The target is the plasmid stabilization system protein ParE, from the Chryseobacterium group.

Target sequence: MKKVEWTLRAKKEFDNTFNYWINHNKSDIYSQKLLDETLRKVNLIAENPLVGEVVFRNSRRVLVLENFSVVYRPTKNIIKINAFFDNRRDPKAL

Starting nanobody: QVQLQESGGGLVQAGGSLRLSCAASGNSFSVFPRGWYRQAPGKEREFVAAILLDGGTAYADSVKGRFTISRDNAKNTVYLQMNSLKPEDTAVYYCASPYTPYWGQGTQVTVSS

Predicted starting complex, target first:
């Protein structure tokens, strides 16, 4: 598996999303699923760097829970996670 | 490379307490969110608790009120304080994060009646 690095912006985007759904739903359940599937998808990316669809130049995307995107760039040495966002609210930050 | 190392498991009687630790090694990056998962024999791995960079927490319903997740940023360590343990809590406990998405060996917690 390739090593995975997240930008600070992508980390904060995930945390904001996680907290948003707890506050919106008054429940942890959806945010638990978000974390579980994000873990699973990032593992998949680490094993298969080209699994995501190309969205811009050498940036790729996988979906999480149908409506969220993990945007990443595979390099020779690492997988760089550059964004995590809700497709309906914030189309992307590349 | 950052790696997560679980420790603190053991054998305890029902009603007892344990504190698990999840230490991050490597450089000084904050590794959050950081979550605890558990897997009992013959079952799928399930979510237990998570803590975020900003300190937000989430818990599975089965552990709410009994388990507390916390962190010590100076030690780059996350703790799971497990109180009022039940035999149903017996499992291998894993620490994981999407920022280092590898499963370790875990730490065994065994709760006897």
């Amino acid at each position: 598996m390739k090593k995975v690095e997240w930008t600070l912006r992508a980390k904060k985007e995930f945390d904001n999303t996680f907290n948003y759904w707890i506050n919106h739903n008054k429940s942890d359940i959806y945010s638990q699923k978000l974390l579980d599937e994000t873990l699973r998808k990032v593992n998949l990316i680490a094993e298969n760097p080209l699994v995501g669809e190309v969205v811009f130049r050498n940036s790729r995307r996988v979906l999480v829970l149908e409506n969220f995107s993990v945007v990443y760039r595979p390099t020779k040495n690492i997988i760089k996670i550059n964004a995590f966002f809700d497709n309906r609210r914030d189309p992307k930050a590349l | 490379q950052v790696q997560l190392q679980e420790s603190g498991g053991g054998l305890v009687q029902a009603g007892g307490s344990l504190r698990l630790s999840c230490a991050a090694s490597g450089n000084s990056f904050s590794v959050f969110p950081r979550g605890w998962y558990r897997q009992a024999p013959g079952k799928e791995r399930e979510f237990v608790a998570a803590i975020l960079l900003d300190g937000g927490t989430a818990y599975a319903d089965s552990v709410k009120g009994r388990f507390t997740i916390s962190r010590d940023n100076a030690k780059n360590t996350v703790y799971l304080q497990m109180n009022s343990l039940k035999p149903e809590d017996t499992a291998v406990y894993y620490c994981a994060s999407p920022y280092t998405p590898y499963w370790g060996q875990g730490t065994q917690v065994t709760v006897s009646s």

All structures and binding outcomes here come from computation, and none has been measured in an experiment.

## Round 1: Positions 30, 56 and 98

The swaps p.Ser30Ala + p.Gly56Met + p.Pro98Phe (numbered sequentially along the chain) are predicted to be deleterious, so the starting nanobody remains the reference, the design to beat. Its Pro98, in CDR3, nestles against target Trp6, Leu35, Thr38 and Leu39, while its Ser30 and Gly56 only graze the target. The variant cannot be placed reliably. Phenylalanine may crowd the site, but no swap can be singled out.

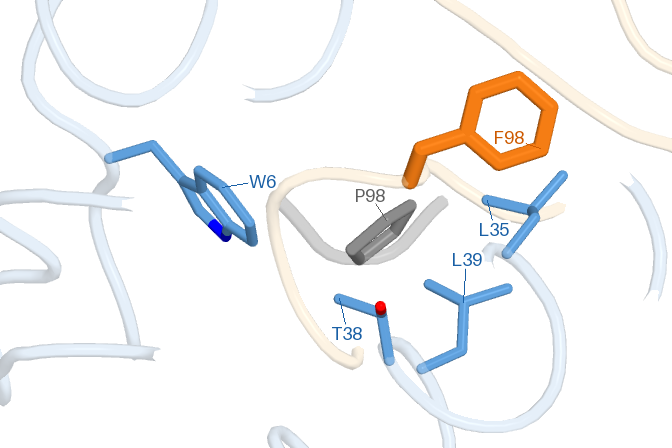
p.Pro98Phe beside target Trp6, Leu35, Thr38 and Leu39, with the old side chain gray, the new one orange and target residues blue. Here and below, any dashes link polar atoms that lie close in one sampled model; the discussion ignores those that don't recur across predictions.

## Round 2: Positions 29, 52 and 101

With p.Phe29Asp + p.Leu52Asn + p.Pro101Val, the modelled interface improves, and this becomes the reference. In CDR2, Asn52 keeps leucine's contact with target Phe18 and adds a hydrogen bond to target Asn19, a natural partner for an amide. In CDR3, Val101 retains target Val4 but gives up proline's contacts with target Val42 and Asn43. Binder position 29 makes no lasting contact either way. The new bond may help, though it is not tested alone.

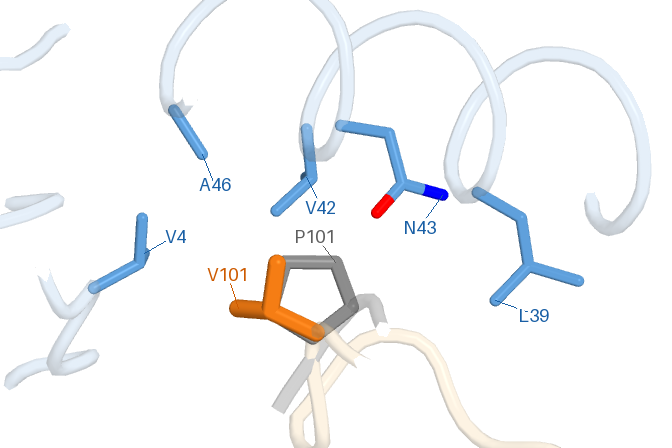
p.Pro101Val with target Val4, Leu39, Val42, Asn43 and Ala46.

## Round 3: Position 98

On its own, p.Pro98Ile is predicted to weaken binding sharply and is dropped. The binder's proline hydrogen-bonds through its backbone to target Trp6 and sits among target Phe14, Leu35, Thr38 and Leu39. With isoleucine, no dependable binding geometry emerges. Both residues are nonpolar, so the trouble may be the shape of this particular loop.

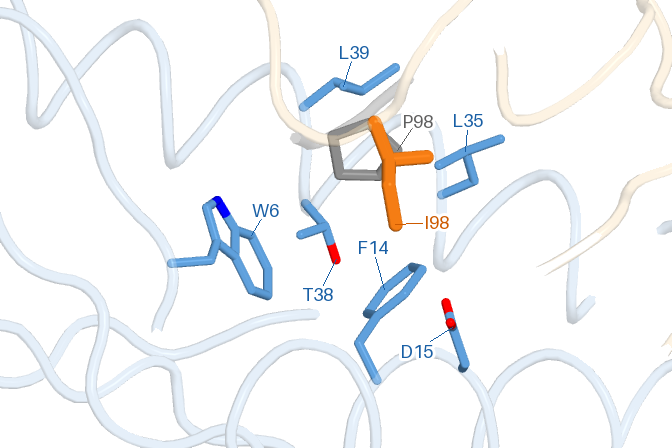
p.Pro98Ile among target Trp6, Phe14, Asp15, Leu35, Thr38 and Leu39.

## Round 4: Positions 32, 58 and 59

The set p.Phe32Trp + p.Ala58Gly + p.Tyr59Val is computed to be unfavorable, leaving the reference unchanged. Lacking alanine's methyl group, binder Gly58 loses target Ile22 and only skims target Asp28. Binder Val59 preserves the backbone hydrogen bond to that aspartate, and Trp32 in CDR1 finds no steady partner. Thinner packing plausibly outweighs gains such as a salt bridge from binder Arg34 to target Asp15.

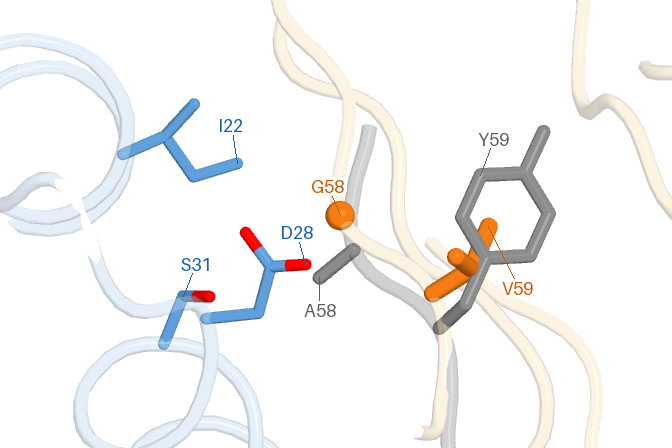
p.Ala58Gly and p.Tyr59Val near target Ile22, Asp28 and Ser31.

## Round 5: Positions 98 and 99

Together, p.Pro98Ile + p.Tyr99Leu are predicted to be beneficial, and both enter the reference. The binder shifts, and its Ile98 settles against target Leu35 and Leu39. Its Leu99 gives up tyrosine's hydrogen bonds to target Lys11 and Asp15, but takes over the backbone bond to target Trp6 and touches that ring, Phe14 and Thr38. Binder Phe32 gains a backbone bond to target Lys11.

The isoleucine that fared so poorly in round 3 is thus accommodated beside leucine. The two aliphatic side chains seem to fit this hydrophobic patch as a pair.

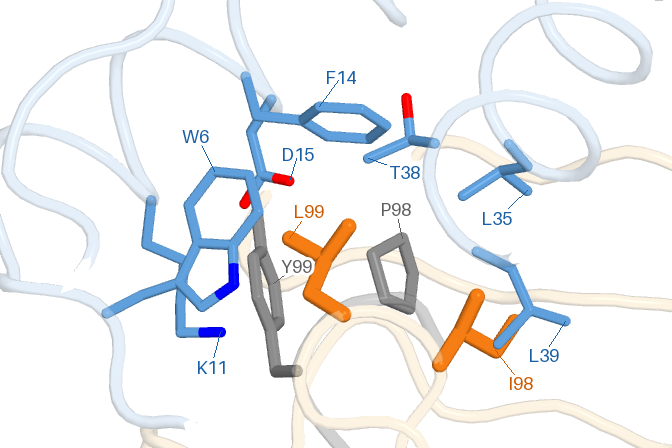
p.Tyr99Leu and p.Pro98Ile with target Trp6, Lys11, Phe14, Asp15, Leu35, Thr38 and Leu39.

## Round 6: Positions 32, 98 and 99

The modelled interaction gets much weaker with p.Phe32Arg + p.Ile98Asp + p.Leu99Ile, which are discarded. The binder adopts a different orientation. Its Asp98 leaves the target's leucines for a salt bridge with target Lys11, uncomfortably near the like charge of target Asp15. Binder Ile99 stays in the hydrophobic patch without the backbone bond to target Trp6, and binder Arg32 merely brushes target Leu8. The salt bridge appears to be poor compensation.

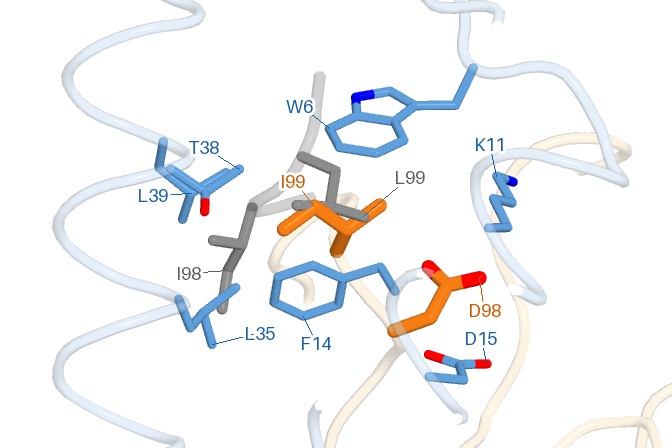
p.Leu99Ile and p.Ile98Asp with target Trp6, Lys11, Phe14, Asp15, Leu35, Thr38 and Leu39.

## Round 7: Positions 29 and 99

The pair p.Asp29Gly + p.Leu99Tyr is computed to be strongly unfavorable, and the reference holds. Binder Tyr99 reaches toward target Lys11, losing leucine's contacts with target Phe14 and Thr38, and the backbone bond to target Trp6 returns to binder position 98. Binder position 29 has little contact to lose. Alongside round 3, this suggests that Ile98 and Tyr99 are poorly matched neighbors in the binder.

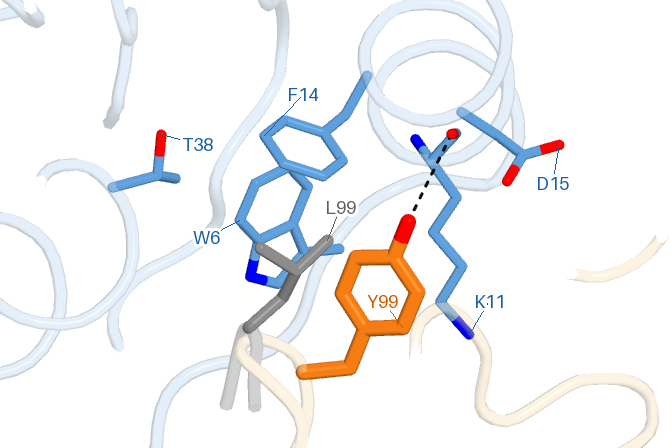
p.Leu99Tyr with target Trp6, Lys11, Phe14, Asp15 and Thr38.

## Round 8: Positions 33, 50 and 59

After p.Pro33Tyr + p.Ala50Asp + p.Tyr59Ser, the modelled interface deteriorates badly, and none is kept. In the reference, CDR1's Pro33 rests on target Phe14 and Leu35, with binder Ala50 at the edge of that leucine. Binder Tyr59 bonds through its backbone to target Asp28 and Gln32. The variant's placement is uncertain, but a large ring and a charge could each disturb such a close, nonpolar fit.

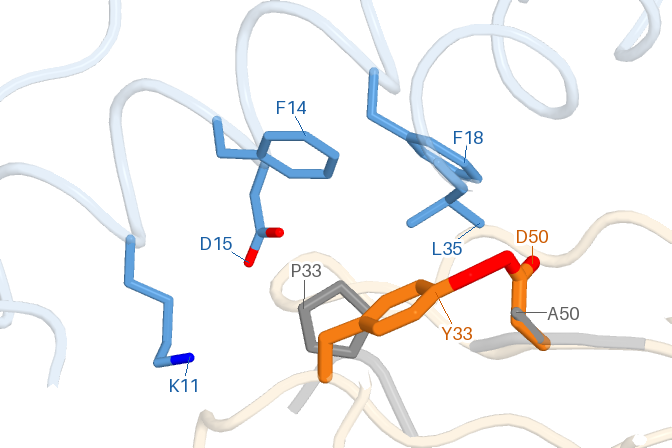
p.Pro33Tyr and p.Ala50Asp laid onto the earlier pose, with target Lys11, Phe14, Asp15, Phe18 and Leu35.

## Round 9: Position 32

The single swap p.Phe32Arg is predicted to be highly deleterious and is set aside. No trustworthy complex is modelled. Binder Phe32 engages target Lys11 through its backbone, so direct contacts do not explain why the side chain matters. It may help hold CDR1 in shape.

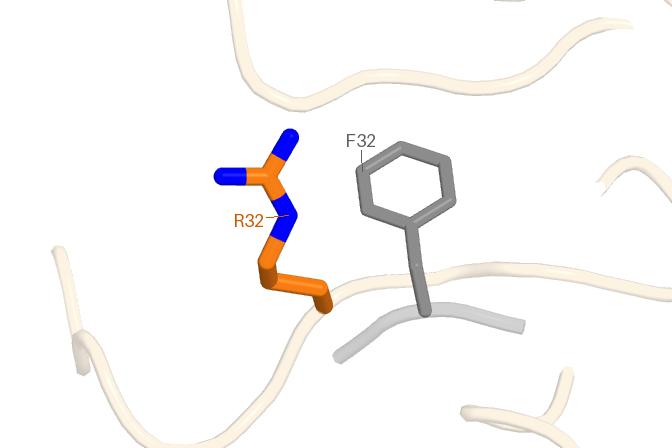
p.Phe32Arg laid onto the earlier pose, with no target residue close enough to draw.

## Round 10: Positions 99 and 101

Making p.Leu99Phe + p.Val101Ser is predicted to weaken binding greatly, so the reference stands. Binder Phe99 still touches target Trp6 and Phe14, but loses the backbone bond to the tryptophan and leans toward target Lys11, as tyrosine did. Small, polar Ser101 lets go of target Leu39, Val42 and Asn43, which the binder's valine covers in the reference. Either loss could matter.

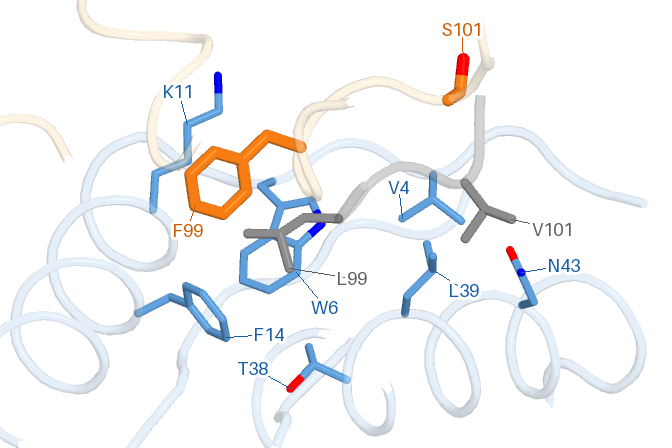
p.Leu99Phe and p.Val101Ser with target Val4, Trp6, Lys11, Phe14, Thr38, Leu39 and Asn43.

## Round 11: Position 53

The modelled interaction gets far weaker with p.Leu53Tyr, and leucine stays. Either side chain at this CDR2 position only grazes target Asp15. Elsewhere, binder Phe32 loses its bond to target Lys11, and binder Leu99 slips off target Thr38. The effect may be indirect, since local contacts do not account for its size.

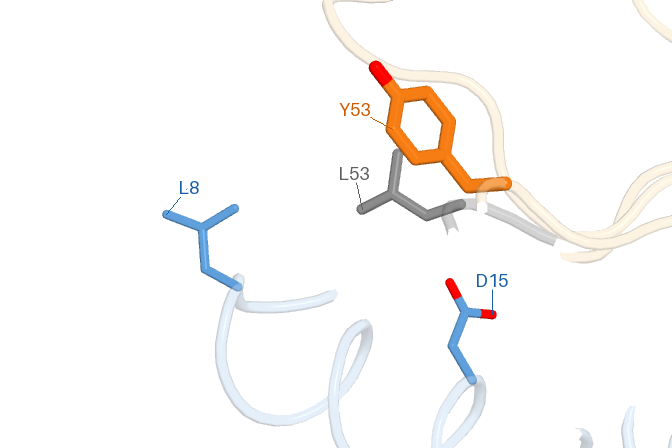
p.Leu53Tyr near target Leu8 and Asp15.

## Round 12: Positions 29, 53 and 100

The combination p.Asp29Phe + p.Leu53Ala + p.Thr100Val is computed to be very unfavorable and goes no further. All three binder positions are peripheral before and after. However, binder Pro33 parts from target Leu35, and binder Ala58 from target Phe18. These swaps may alter how the loops sit, though the contacts identify no culprit.

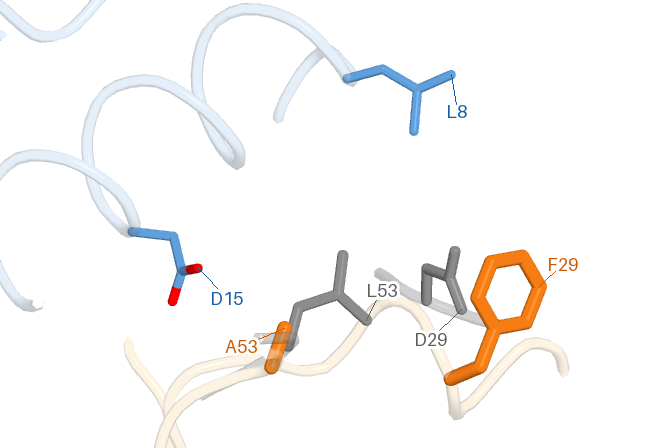
p.Asp29Phe and p.Leu53Ala with target Leu8 and Asp15.

## Round 13: Positions 52 and 54

With p.Asn52His + p.Asp54His, the modelled interface deteriorates markedly, and the reference is retained. Binder His52 stays against target Phe18 but hydrogen-bonds to target Asp15 instead of Asn19. Binder His54 removes a like-charge pairing with target Asp15, yet hardly engages the target. Relieving that repulsion is apparently not enough, perhaps because the bulkier rings unsettle CDR2, whose Ala58 loses target Phe18.

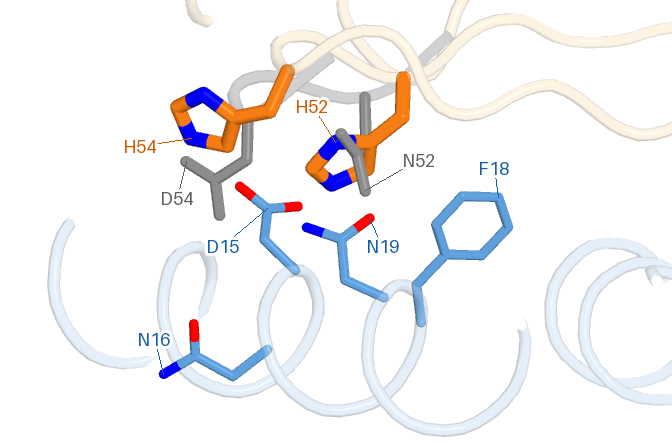
p.Asn52His and p.Asp54His with target Asp15, Asn16, Phe18 and Asn19.

## Round 14: Positions 30, 54 and 99

A large deleterious effect is predicted for p.Ser30Thr + p.Asp54Phe + p.Leu99Lys, and they are left behind. The model gives no reliable arrangement from which to read new contacts. Binder Ser30 is marginal and Asp54 lies near target Asp15, whereas binder Leu99 sits against target Trp6 and Phe14. Putting a charge beside those rings is a likely liability, though unproven.

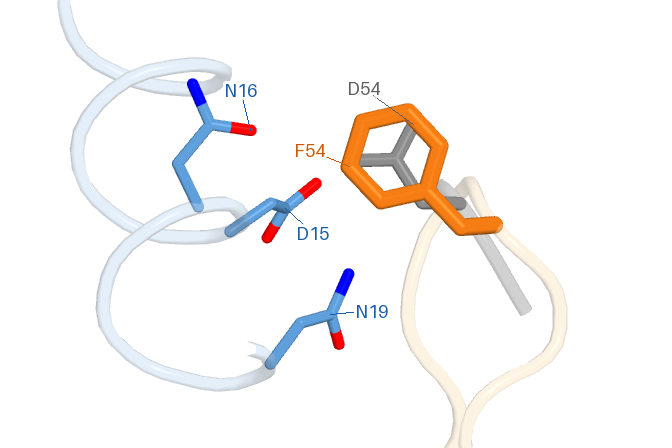
p.Asp54Phe laid onto the earlier pose, near target Asp15, Asn16 and Asn19.

## Round 15: Position 32

By itself, p.Phe32Gly is predicted to weaken binding, so phenylalanine remains. The binder's backbone bond to target Lys11 disappears, as does the contact between binder Leu99 and target Thr38. Glycine could make the same backbone bond, so its loss supports the idea that the phenylalanine ring positions the loop.

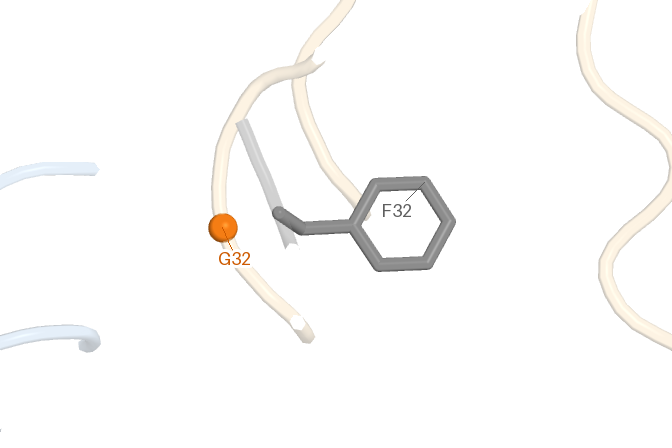
p.Phe32Gly, with no target residue near enough to show.

## Round 16: Positions 34 and 52

The swaps p.Arg34Ile + p.Asn52Leu are predicted to be neutral and are not adopted. Binder position 34 has no steady contact either way. Binder Leu52 still meets target Asp15 and Phe18 but cannot hydrogen-bond to target Asn19. Binder Asp54 picks up that role, which may explain why little changes overall.

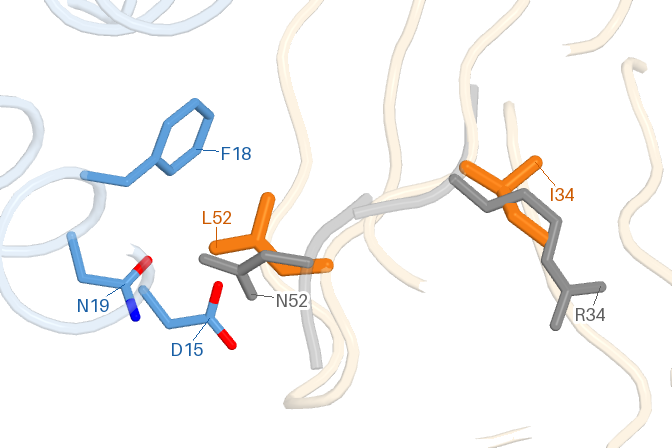
p.Asn52Leu and p.Arg34Ile with target Asp15, Phe18 and Asn19.

## Round 17: Position 56

The modelled interaction gets stronger with p.Gly56Asn, which joins the reference. Where glycine in CDR2 only skimmed target Phe18 and Asn19, asparagine lies against the ring and hydrogen-bonds to the amide. Binder Asp54 also bonds to target Asn19, and framework Phe47 reaches target Leu35. The gain belongs to this one swap, probably because a compact polar side chain can serve both an aromatic and a polar neighbor.

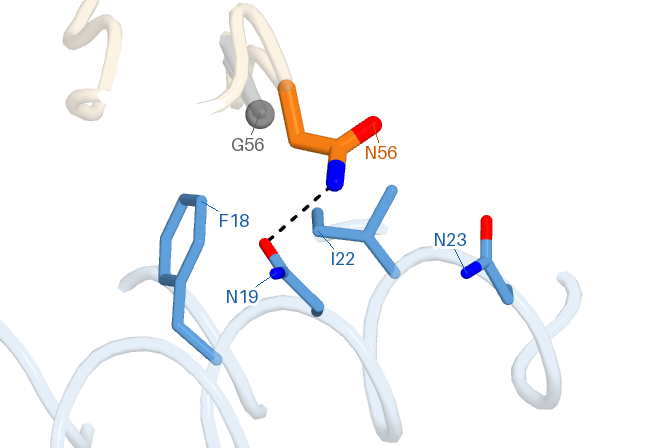
p.Gly56Asn with target Phe18, Asn19, Ile22 and Asn23.

## Round 18: Positions 31, 52 and 56

The trio p.Val31Ile + p.Asn52Leu + p.Asn56Ser is computed to be unfavorable and is not carried forward. Binder Ser56 keeps the bond to target Asn19 but no longer covers target Phe18. Binder Leu52 does the reverse, and binder position 31 stays clear of the interface. Since leucine at 52 was tolerated in round 16, the shorter serine is a reasonable suspect.

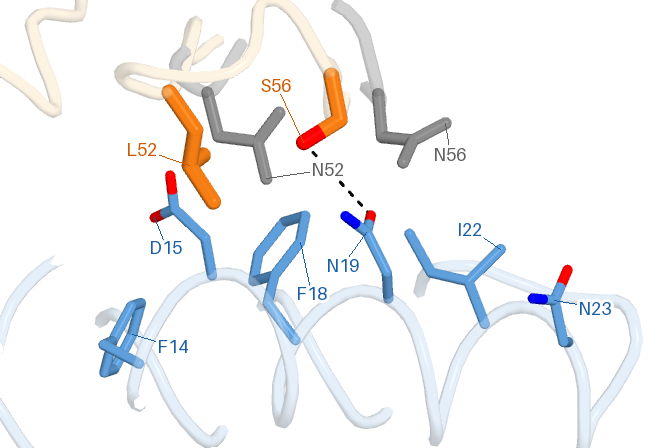
p.Asn52Leu and p.Asn56Ser with target Phe14, Asp15, Phe18, Asn19, Ile22 and Asn23.

## Round 19: Position 59

Predicted binding is essentially unchanged by p.Tyr59Arg, and the reference keeps tyrosine. Both binder residues hydrogen-bond to target Asp28 through the backbone, and arginine adds no salt bridge. The side chain seems to matter little here.

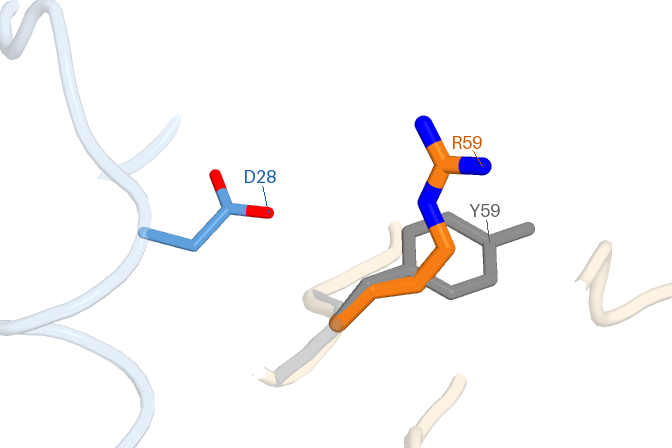
p.Tyr59Arg beside target Asp28.

## What the predictions favor

The best design comes from round 17 and carries p.Phe29Asp + p.Leu52Asn + p.Gly56Asn + p.Pro98Ile + p.Tyr99Leu + p.Pro101Val. Its interface is modelled with confidence and is predicted to be far better than the starting one.

Final nanobody: QVQLQESGGGLVQAGGSLRLSCAASGNSDSVFPRGWYRQAPGKEREFVAAINLDGNTAYADSVKGRFTISRDNAKNTVYLQMNSLKPEDTAVYYCASILTVYWGQGTQVTVSS

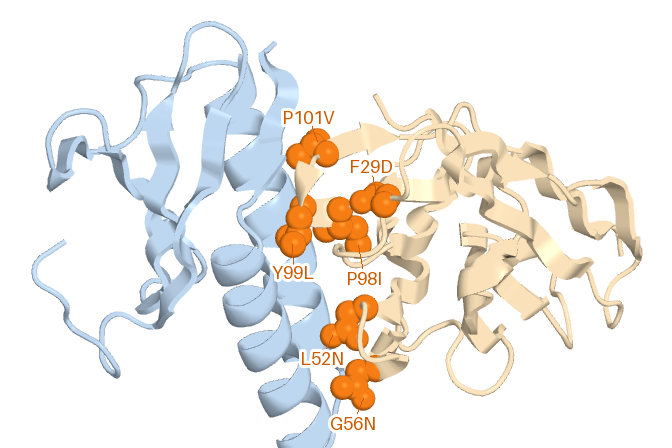
The final complex, with the target pale blue, the binder pale orange and side chains that differ from the start as orange spheres.

The predictions favor aliphatic side chains in CDR3: Ile98 against target Leu35 and Leu39, paired with Leu99 against target Trp6 and Phe14, and Val101 beside target Val42 and Asn43. Binder Pro33 and framework Tyr37, Phe47 and Trp103 extend this nonpolar cover.

In CDR2, they favor compact polar residues around target Phe18 and Asn19. Asparagine at binder position 56 has the clearest support, joined by Asn52 and Asp54, with small Ala58 also against the ring. Target Asp28 takes a salt bridge from binder Lys64 and a backbone bond from binder position 59, which accepts tyrosine or arginine.

Designs with a charge at binder positions 98 or 99, an aromatic ring at 99 beside Ile98, or serine at 101 all fare poorly in the models, though those swaps come in combination. The predictions also argue against replacing binder Phe32 or Leu53, which appear to matter despite making little side-chain contact with the target.